Biochemist: The target is a DUF1376 domain-containing protein from Burkholderiaceae: MTLTQTTFPLYVRCALETFSAHGERTKARLCELLDFFFKSTGQLQTDERSSLETMAVAYAKQRWQLGAVEGF

The starting antibody Fv, with heavy (HC) and light (LC) chains each numbered sequentially, is: VH: EVQLVQSGAEVKKPGASVKVSCKASGYTYPSDVFHWVRQAPGQGLEWIGYIVLGFGYTTYARKFQGRVTMTADTSTSTVYMELSSLRSEDTAVYYCARPDFGPPELRDYWGQGTLVTVSS VL: DVQVTQSPSSLSASVGDRVTITCRSSQSLLDSYGKNDLSWYLHKPGKAPQLLIYEASKRASGVPDRFSGSGSGTDFTLTISSLQPEDFATYYCQQYGYNPRTFGQGTKVEIK

Co-folded model of the target and the binder:
């Protein structure tokens, strides 16, 4: 099942849009954007944060075909 | 390179409203985050809130809830902060800023500040 | 609201001195990934604030090595290893792990 950008919470969608628009297509950068928008929007820490961000990375890898990029 | 340029100083009477603008020169992202911070004379820095472009999401400090409204015009890369029911203690320099952490393209940039003076 | 409290409120120092400023948070700033959501700013009258440190210990781009941050959880420290003439300013810690974001009351560093 492929997750769409519309199923993600706001902070993840912000990170994915920024990732898509500019900058390096690296996992490290996407993780930095996820952390940035999580904190900038004041999201509460939950046990689900890690699994949600893992899904966001998997989505980006598939959506932009980043399987050859180291660490993705 | 991003620069934030704010509107000029304002003098207002108690009870009025002020709307301060902050224009980002250069490229903006559809989901940029802009914070507003103020400093009253002899006081420290005080966070007011933020707006997320493209989504219209805002969060305000409780102290300002009901008196502050933040808006944006993505076509001009401009954010606005409007503060209503002004009092003398609202006299301050108001700063807009992009985030203070994160990846290089979202690096912290501050506007030059806008002095708002509330006096009778 | 999460409060952050700085110590001291002011200090006098000479060029070349080691300066230490502390910041204490009413709640832990350690996030679920082990990052501390604390930053340090430098602020001079008539200028915009300048980010020095984020994540408690990471220097922002272009910030000299003499600035360092340490600490975790609720207790944090900014150290200036050898004070320079341009370092006379007011320093603020800020927490960004909770809304509303809050600043410490400031520490004014003055020339002796």

Structural biologist: Every structure and outcome here is predicted, and none is measured.

Biochemist: In the first step, HC Tyr29 rests against target His22, and HC Leu106 against target Phe36. Is the binder improved by HC Tyr29Phe + HC Leu106Glu?

Structural biologist: It appears not; predicted binding hardly changes. HC Phe29 shifts to target Thr18, while HC Glu106 makes no lasting contact. New light-chain contacts with target Ser50 and Thr41 may offset the lost packing.

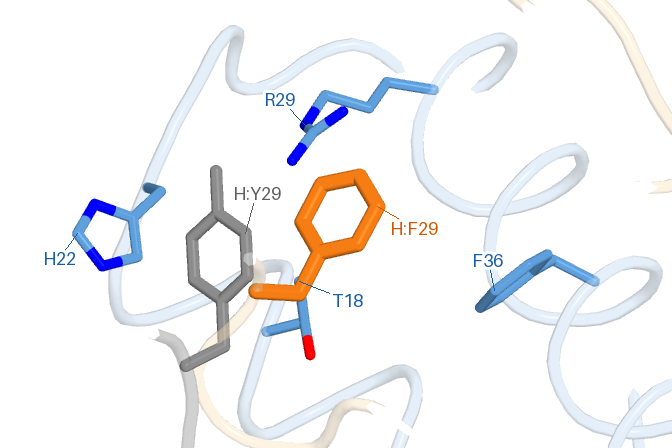
HC Tyr29Phe is shown with target Thr18 and His22, the old side chain in gray, the new in orange and target residues in blue. Dashes in these pictures mark polar contacts in a single prediction; a bond that most other predictions lack is treated as absent in the text.

Biochemist: LC Asp31 forms salt bridges with target Lys39 and Arg49, close to the like charge of target Asp35. True or false: LC Asp31Tyr strengthens binding.

Structural biologist: False; predicted binding gets weaker. The variant cannot be placed reliably, so its contacts are unknown. A neutral ring cannot replace those salt bridges, which probably outweigh the nearby repulsion.

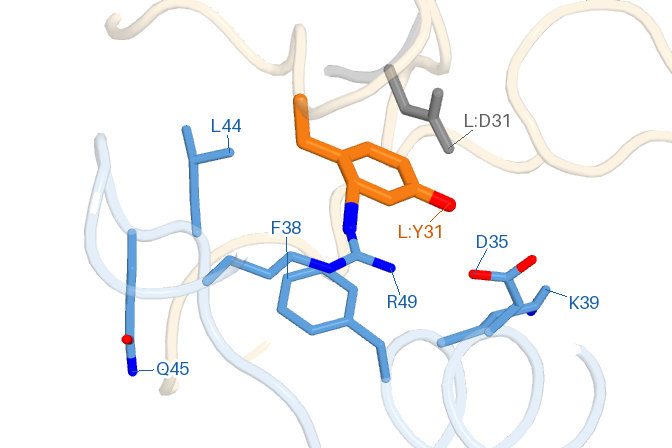
LC Asp31Tyr is shown with target Asp35, Lys39 and Arg49.

Biochemist: HC Tyr27, in CDR-H1, has no stable contact in the incumbent, our best design so far. Does HC Tyr27His disrupt association?

Structural biologist: No, modelled association is unaffected. Histidine finds no partner either. Changes elsewhere, including a hydrogen bond from HC Tyr57 to target Arg13, bring no net benefit.

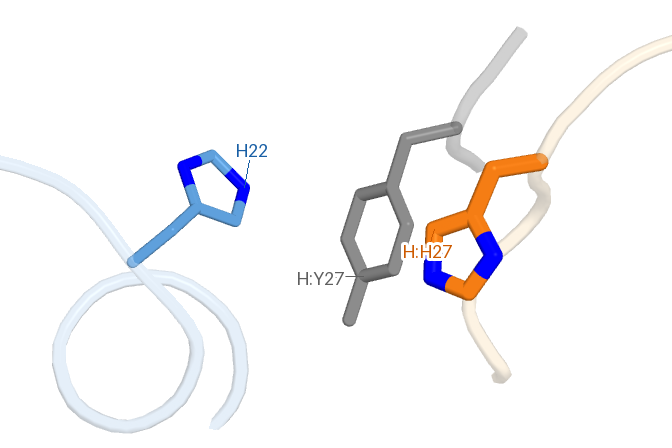
HC Tyr27His is shown with target His22.

Biochemist: HC Pro99, in CDR-H3, lies against target Phe36. Is the binder improved by HC Pro99Asp?

Structural biologist: It appears not; computed binding worsens. No trustworthy arrangement of the complex emerges, but a carboxylate is plausibly a poor replacement for a rigid, nonpolar ring beside phenylalanine.

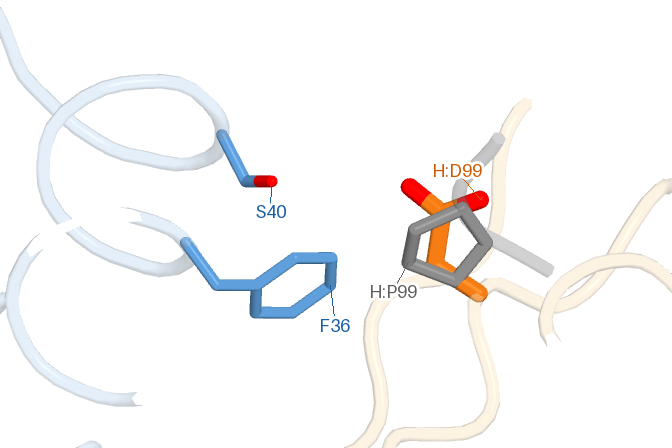
HC Pro99Asp is shown with target Phe36 and Ser40.

Biochemist: LC Tyr33, in CDR-L1, leans on target Arg49 and Glu53 and hydrogen-bonds to the latter. True or false: LC Tyr33His strengthens binding.

Structural biologist: False; binding is predicted to weaken. Histidine still touches target Arg49 but loses Glu53, perhaps because it is too short to reach the carboxylate.

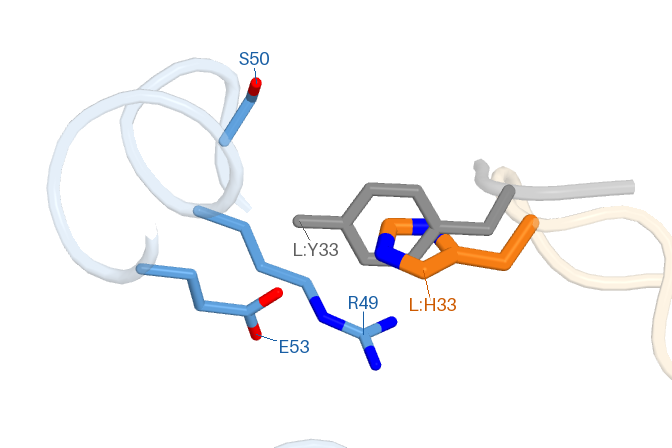
LC Tyr33His is shown with target Arg49, Ser50 and Glu53.

Biochemist: HC Phe101, in CDR-H3, contacts target Phe36. Does HC Phe101Pro disrupt association?

Structural biologist: No, association is predicted to improve, and this becomes the incumbent. Proline nestles against target Leu33 and Phe36, while the backbones of HC Pro101 and HC Gly102 hydrogen-bond to target Arg29. Proline restricts the backbone, so it may hold the loop in a shape that presents its carbonyls to the arginine.

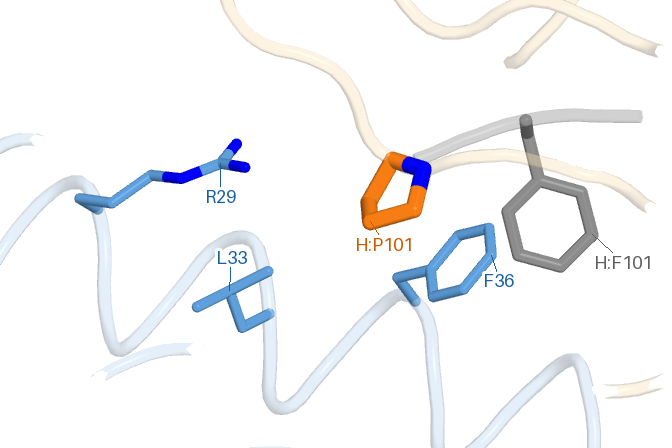
HC Phe101Pro is shown with target Arg29, Leu33 and Phe36, the old binder superimposed on the new pose.

Biochemist: Further along that loop, HC Pro104 has no persistent target contact. Is the binder improved by HC Pro104Gly?

Structural biologist: It appears so in the predictions, and the substitution joins HC Phe101Pro in the incumbent. The glycine backbone hydrogen-bonds to target Glu32. Unlike proline, glycine has an amide hydrogen to donate, and its flexibility probably helps align the bond.

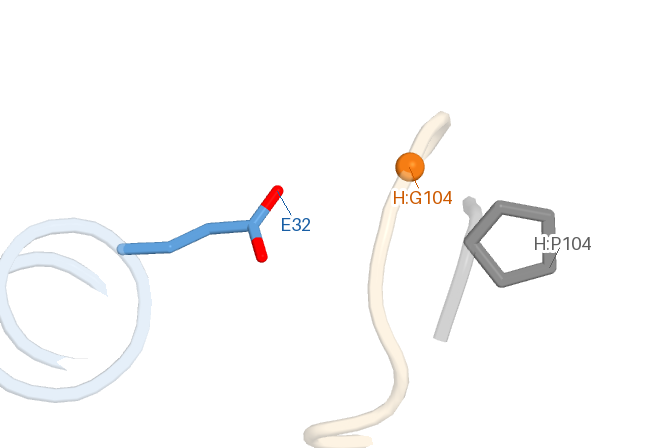
HC Pro104Gly is shown with target Glu32.

Biochemist: LC Tyr33 still touches target Arg49 and hydrogen-bonds to target Glu53. True or false: LC Tyr33Arg strengthens binding.

Structural biologist: False; expected binding is essentially unchanged, so tyrosine stays. Arginine forms a salt bridge with target Glu53 but lies against the positively charged target Arg49. Repulsion there may cancel any advantage from the bridge.

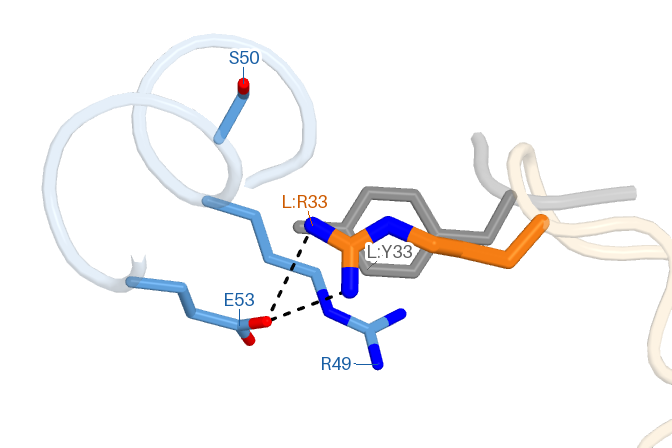
LC Tyr33Arg is shown with target Arg49 and Glu53.

Biochemist: Take the same tyrosine, with the same partners. Does LC Tyr33Leu disrupt association?

Structural biologist: Yes, modelled association is disrupted. Like histidine, leucine keeps target Arg49 and loses Glu53. Tyrosine and arginine both reach that glutamate with a polar group, which seems to be what this position needs.

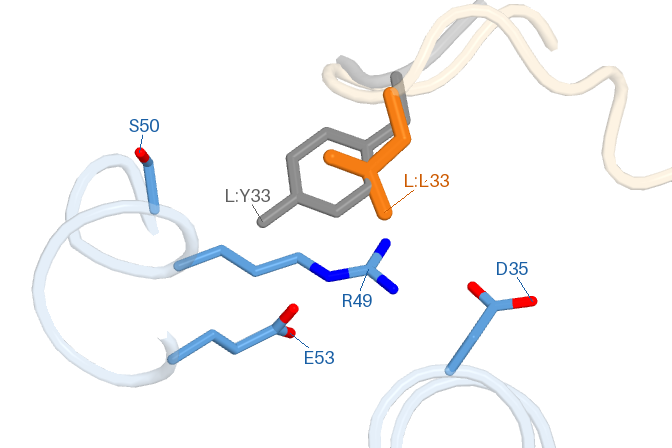
LC Tyr33Leu is shown with target Asp35, Arg49 and Glu53.

Biochemist: HC Tyr57, in CDR-H2, touches target Leu10 and hydrogen-bonds to target Arg13, while HC Leu106 meets target Phe36. Is the binder improved by HC Tyr57Ile + HC Leu106Tyr?

Structural biologist: It appears not; predicted binding stays level, and the incumbent stands. Each new side chain keeps its predecessor's nonpolar partner. The bond to target Arg13 disappears, suggesting it is dispensable, although the second substitution could mask a cost.

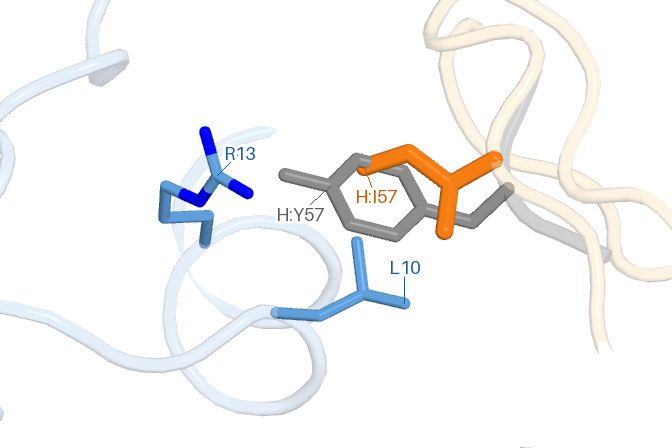
HC Tyr57Ile is shown with target Leu10 and Arg13.

Biochemist: HC Tyr57 therefore retains target Leu10 and Arg13, and HC Gly102 now only grazes target Arg29. True or false: HC Tyr57Gly + HC Gly102Met strengthens binding.

Structural biologist: False; computed binding gets weaker. HC Gly57 scarcely reaches target Leu10, and HC Met102 engages target Arg29 no better than glycine. Lost packing or a strained CDR-H3 could be responsible, but this step cannot separate them.

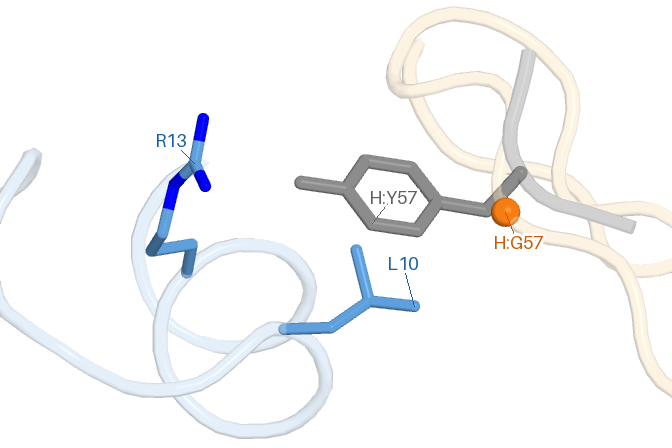
HC Tyr57Gly is shown with target Leu10 and Arg13.

Biochemist: HC Tyr29 sits against target Thr18 and His22, while LC Tyr98, in CDR-L3, brushes target Leu44. Does HC Tyr29Thr + LC Tyr98Leu disrupt association?

Structural biologist: No, predicted association is about the same, and neither is kept. HC Thr29 only skims those two partners, and LC Leu98 lightly touches target Gln43. Neither aromatic ring seems essential.

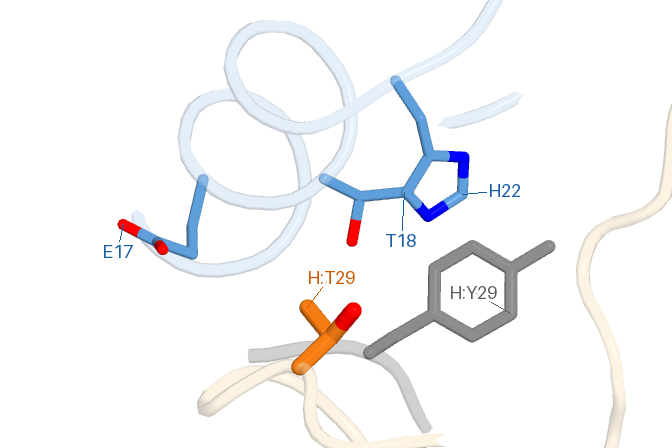
HC Tyr29Thr is shown with target Glu17, Thr18 and His22.

Biochemist: LC Lys35, in CDR-L1, makes a salt bridge with target Asp35. Is the binder improved by LC Lys35Val?

Structural biologist: It appears not; expected binding holds steady, and lysine stays. Valine gives up the bridge and makes only glancing contact with target Lys39. The bridge may earn little more than it costs to strip water from its charges.

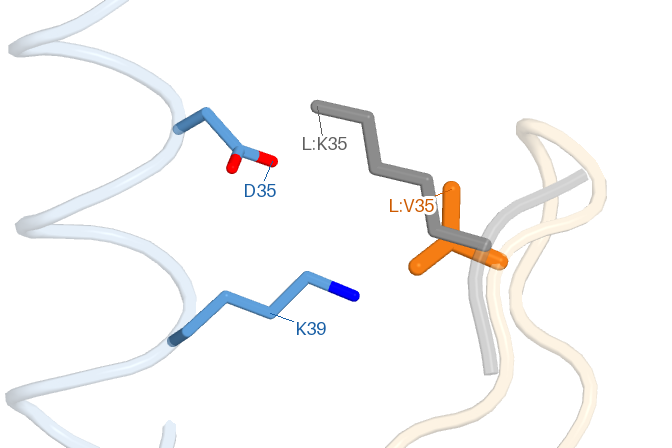
LC Lys35Val is shown with target Asp35 and Lys39.

Biochemist: In the incumbent, HC Tyr27 now touches and hydrogen-bonds to target His22, while LC Tyr33 holds target Arg49 and Glu53. True or false: HC Tyr27Phe + LC Tyr33Leu strengthens binding.

Structural biologist: False; predicted binding gets far weaker. HC Phe27 still touches target His22 but lacks the hydrogen bond, and LC Leu33 again loses target Glu53. Target Lys39 gains a salt bridge with LC Glu55 but also approaches the like-charged LC Lys35. The leucine is unfavorable alone and probably contributes, though the contacts do not clearly explain the larger drop.

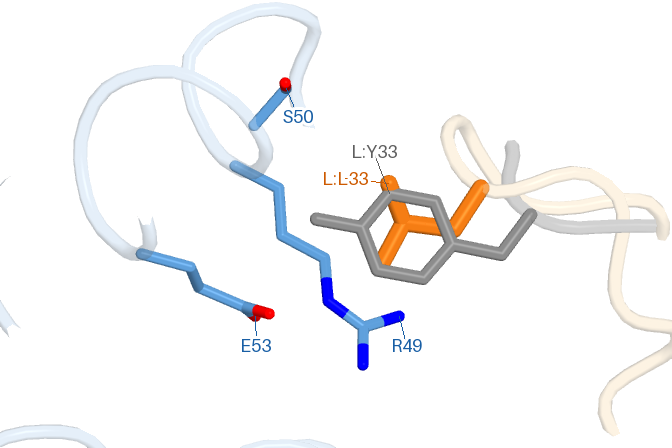
LC Tyr33Leu is shown with target Arg49, Ser50 and Glu53.

Biochemist: Again HC Tyr27 engages target His22, and HC Tyr57 engages target Leu10 and Arg13. Does HC Tyr27Leu + HC Tyr57Ser disrupt association?

Structural biologist: No, modelled association is promoted, and both enter the incumbent. HC Leu27 has no lasting contact, and HC Ser57 keeps only target Leu10. Elsewhere, HC Val52 now meets target Leu10, and HC Pro101 meets target Thr18. Smaller side chains may let the loops settle enough to outweigh the lost hydrogen bonds, but neither substitution can be credited alone.

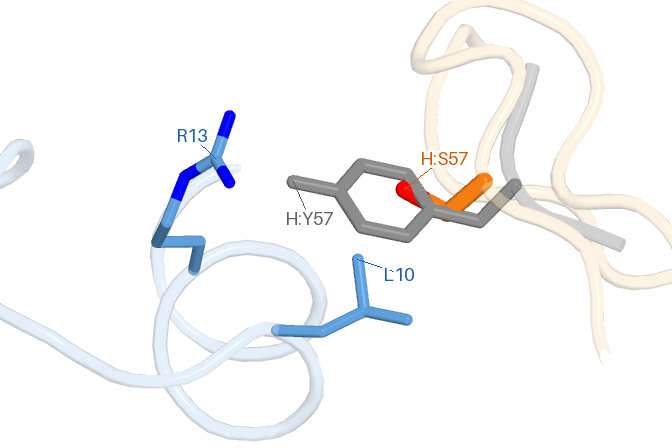
HC Tyr57Ser is shown with target Leu10 and Arg13.

Biochemist: Which design is best overall?

Structural biologist: The one carrying HC Tyr27Leu + HC Tyr57Ser + HC Phe101Pro + HC Pro104Gly, which has a confidently modelled interface and is predicted to bind far better than the start: VH: EVQLVQSGAEVKKPGASVKVSCKASGLTYPSDVFHWVRQAPGQGLEWIGYIVLGFGSTTYARKFQGRVTMTADTSTSTVYMELSSLRSEDTAVYYCARPDPGPGELRDYWGQGTLVTVSS VL: DVQVTQSPSSLSASVGDRVTITCRSSQSLLDSYGKNDLSWYLHKPGKAPQLLIYEASKRASGVPDRFSGSGSGTDFTLTISSLQPEDFATYYCQQYGYNPRTFGQGTKVEIK

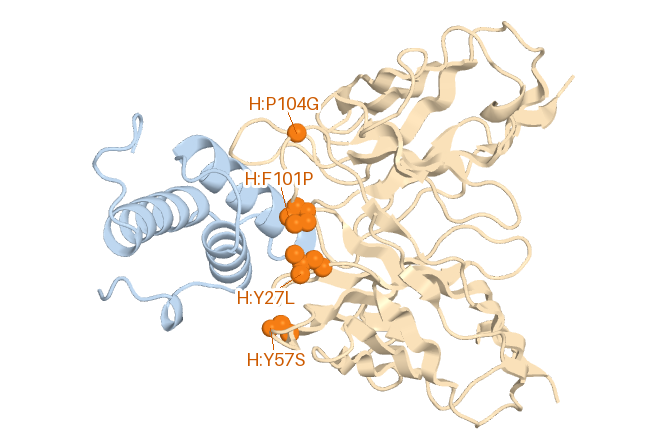
The final complex is shown with the target in pale blue, the binder in pale orange and side chains that differ from the start as orange spheres.

Biochemist: What does this target want from a binder?

Structural biologist: The predictions favor a heavy chain that covers the nonpolar surface of the target's helices. HC Pro99, Pro101 and Leu106 gather around target Phe36, HC Ser31 and Val33 meet target Phe37, and HC Val52, Phe55 and Ser57 cover target Leu10. Backbone chemistry appears important in CDR-H3, with proline at HC 101 bonding to target Arg29 and glycine at HC 104 to target Glu32. HC 27 and 57 need not be aromatic, at least when changed together.

On the light chain, they favor polar partners: LC Asp31 for target Lys39 and Arg49, alongside LC Asp37 at that lysine, and a long hydrogen-bond donor, tyrosine or arginine, at LC 33 for target Glu53. They argue against tyrosine at LC 31, histidine or leucine at LC 33, aspartate at HC 99, and glycine at HC 57 combined with methionine at HC 102.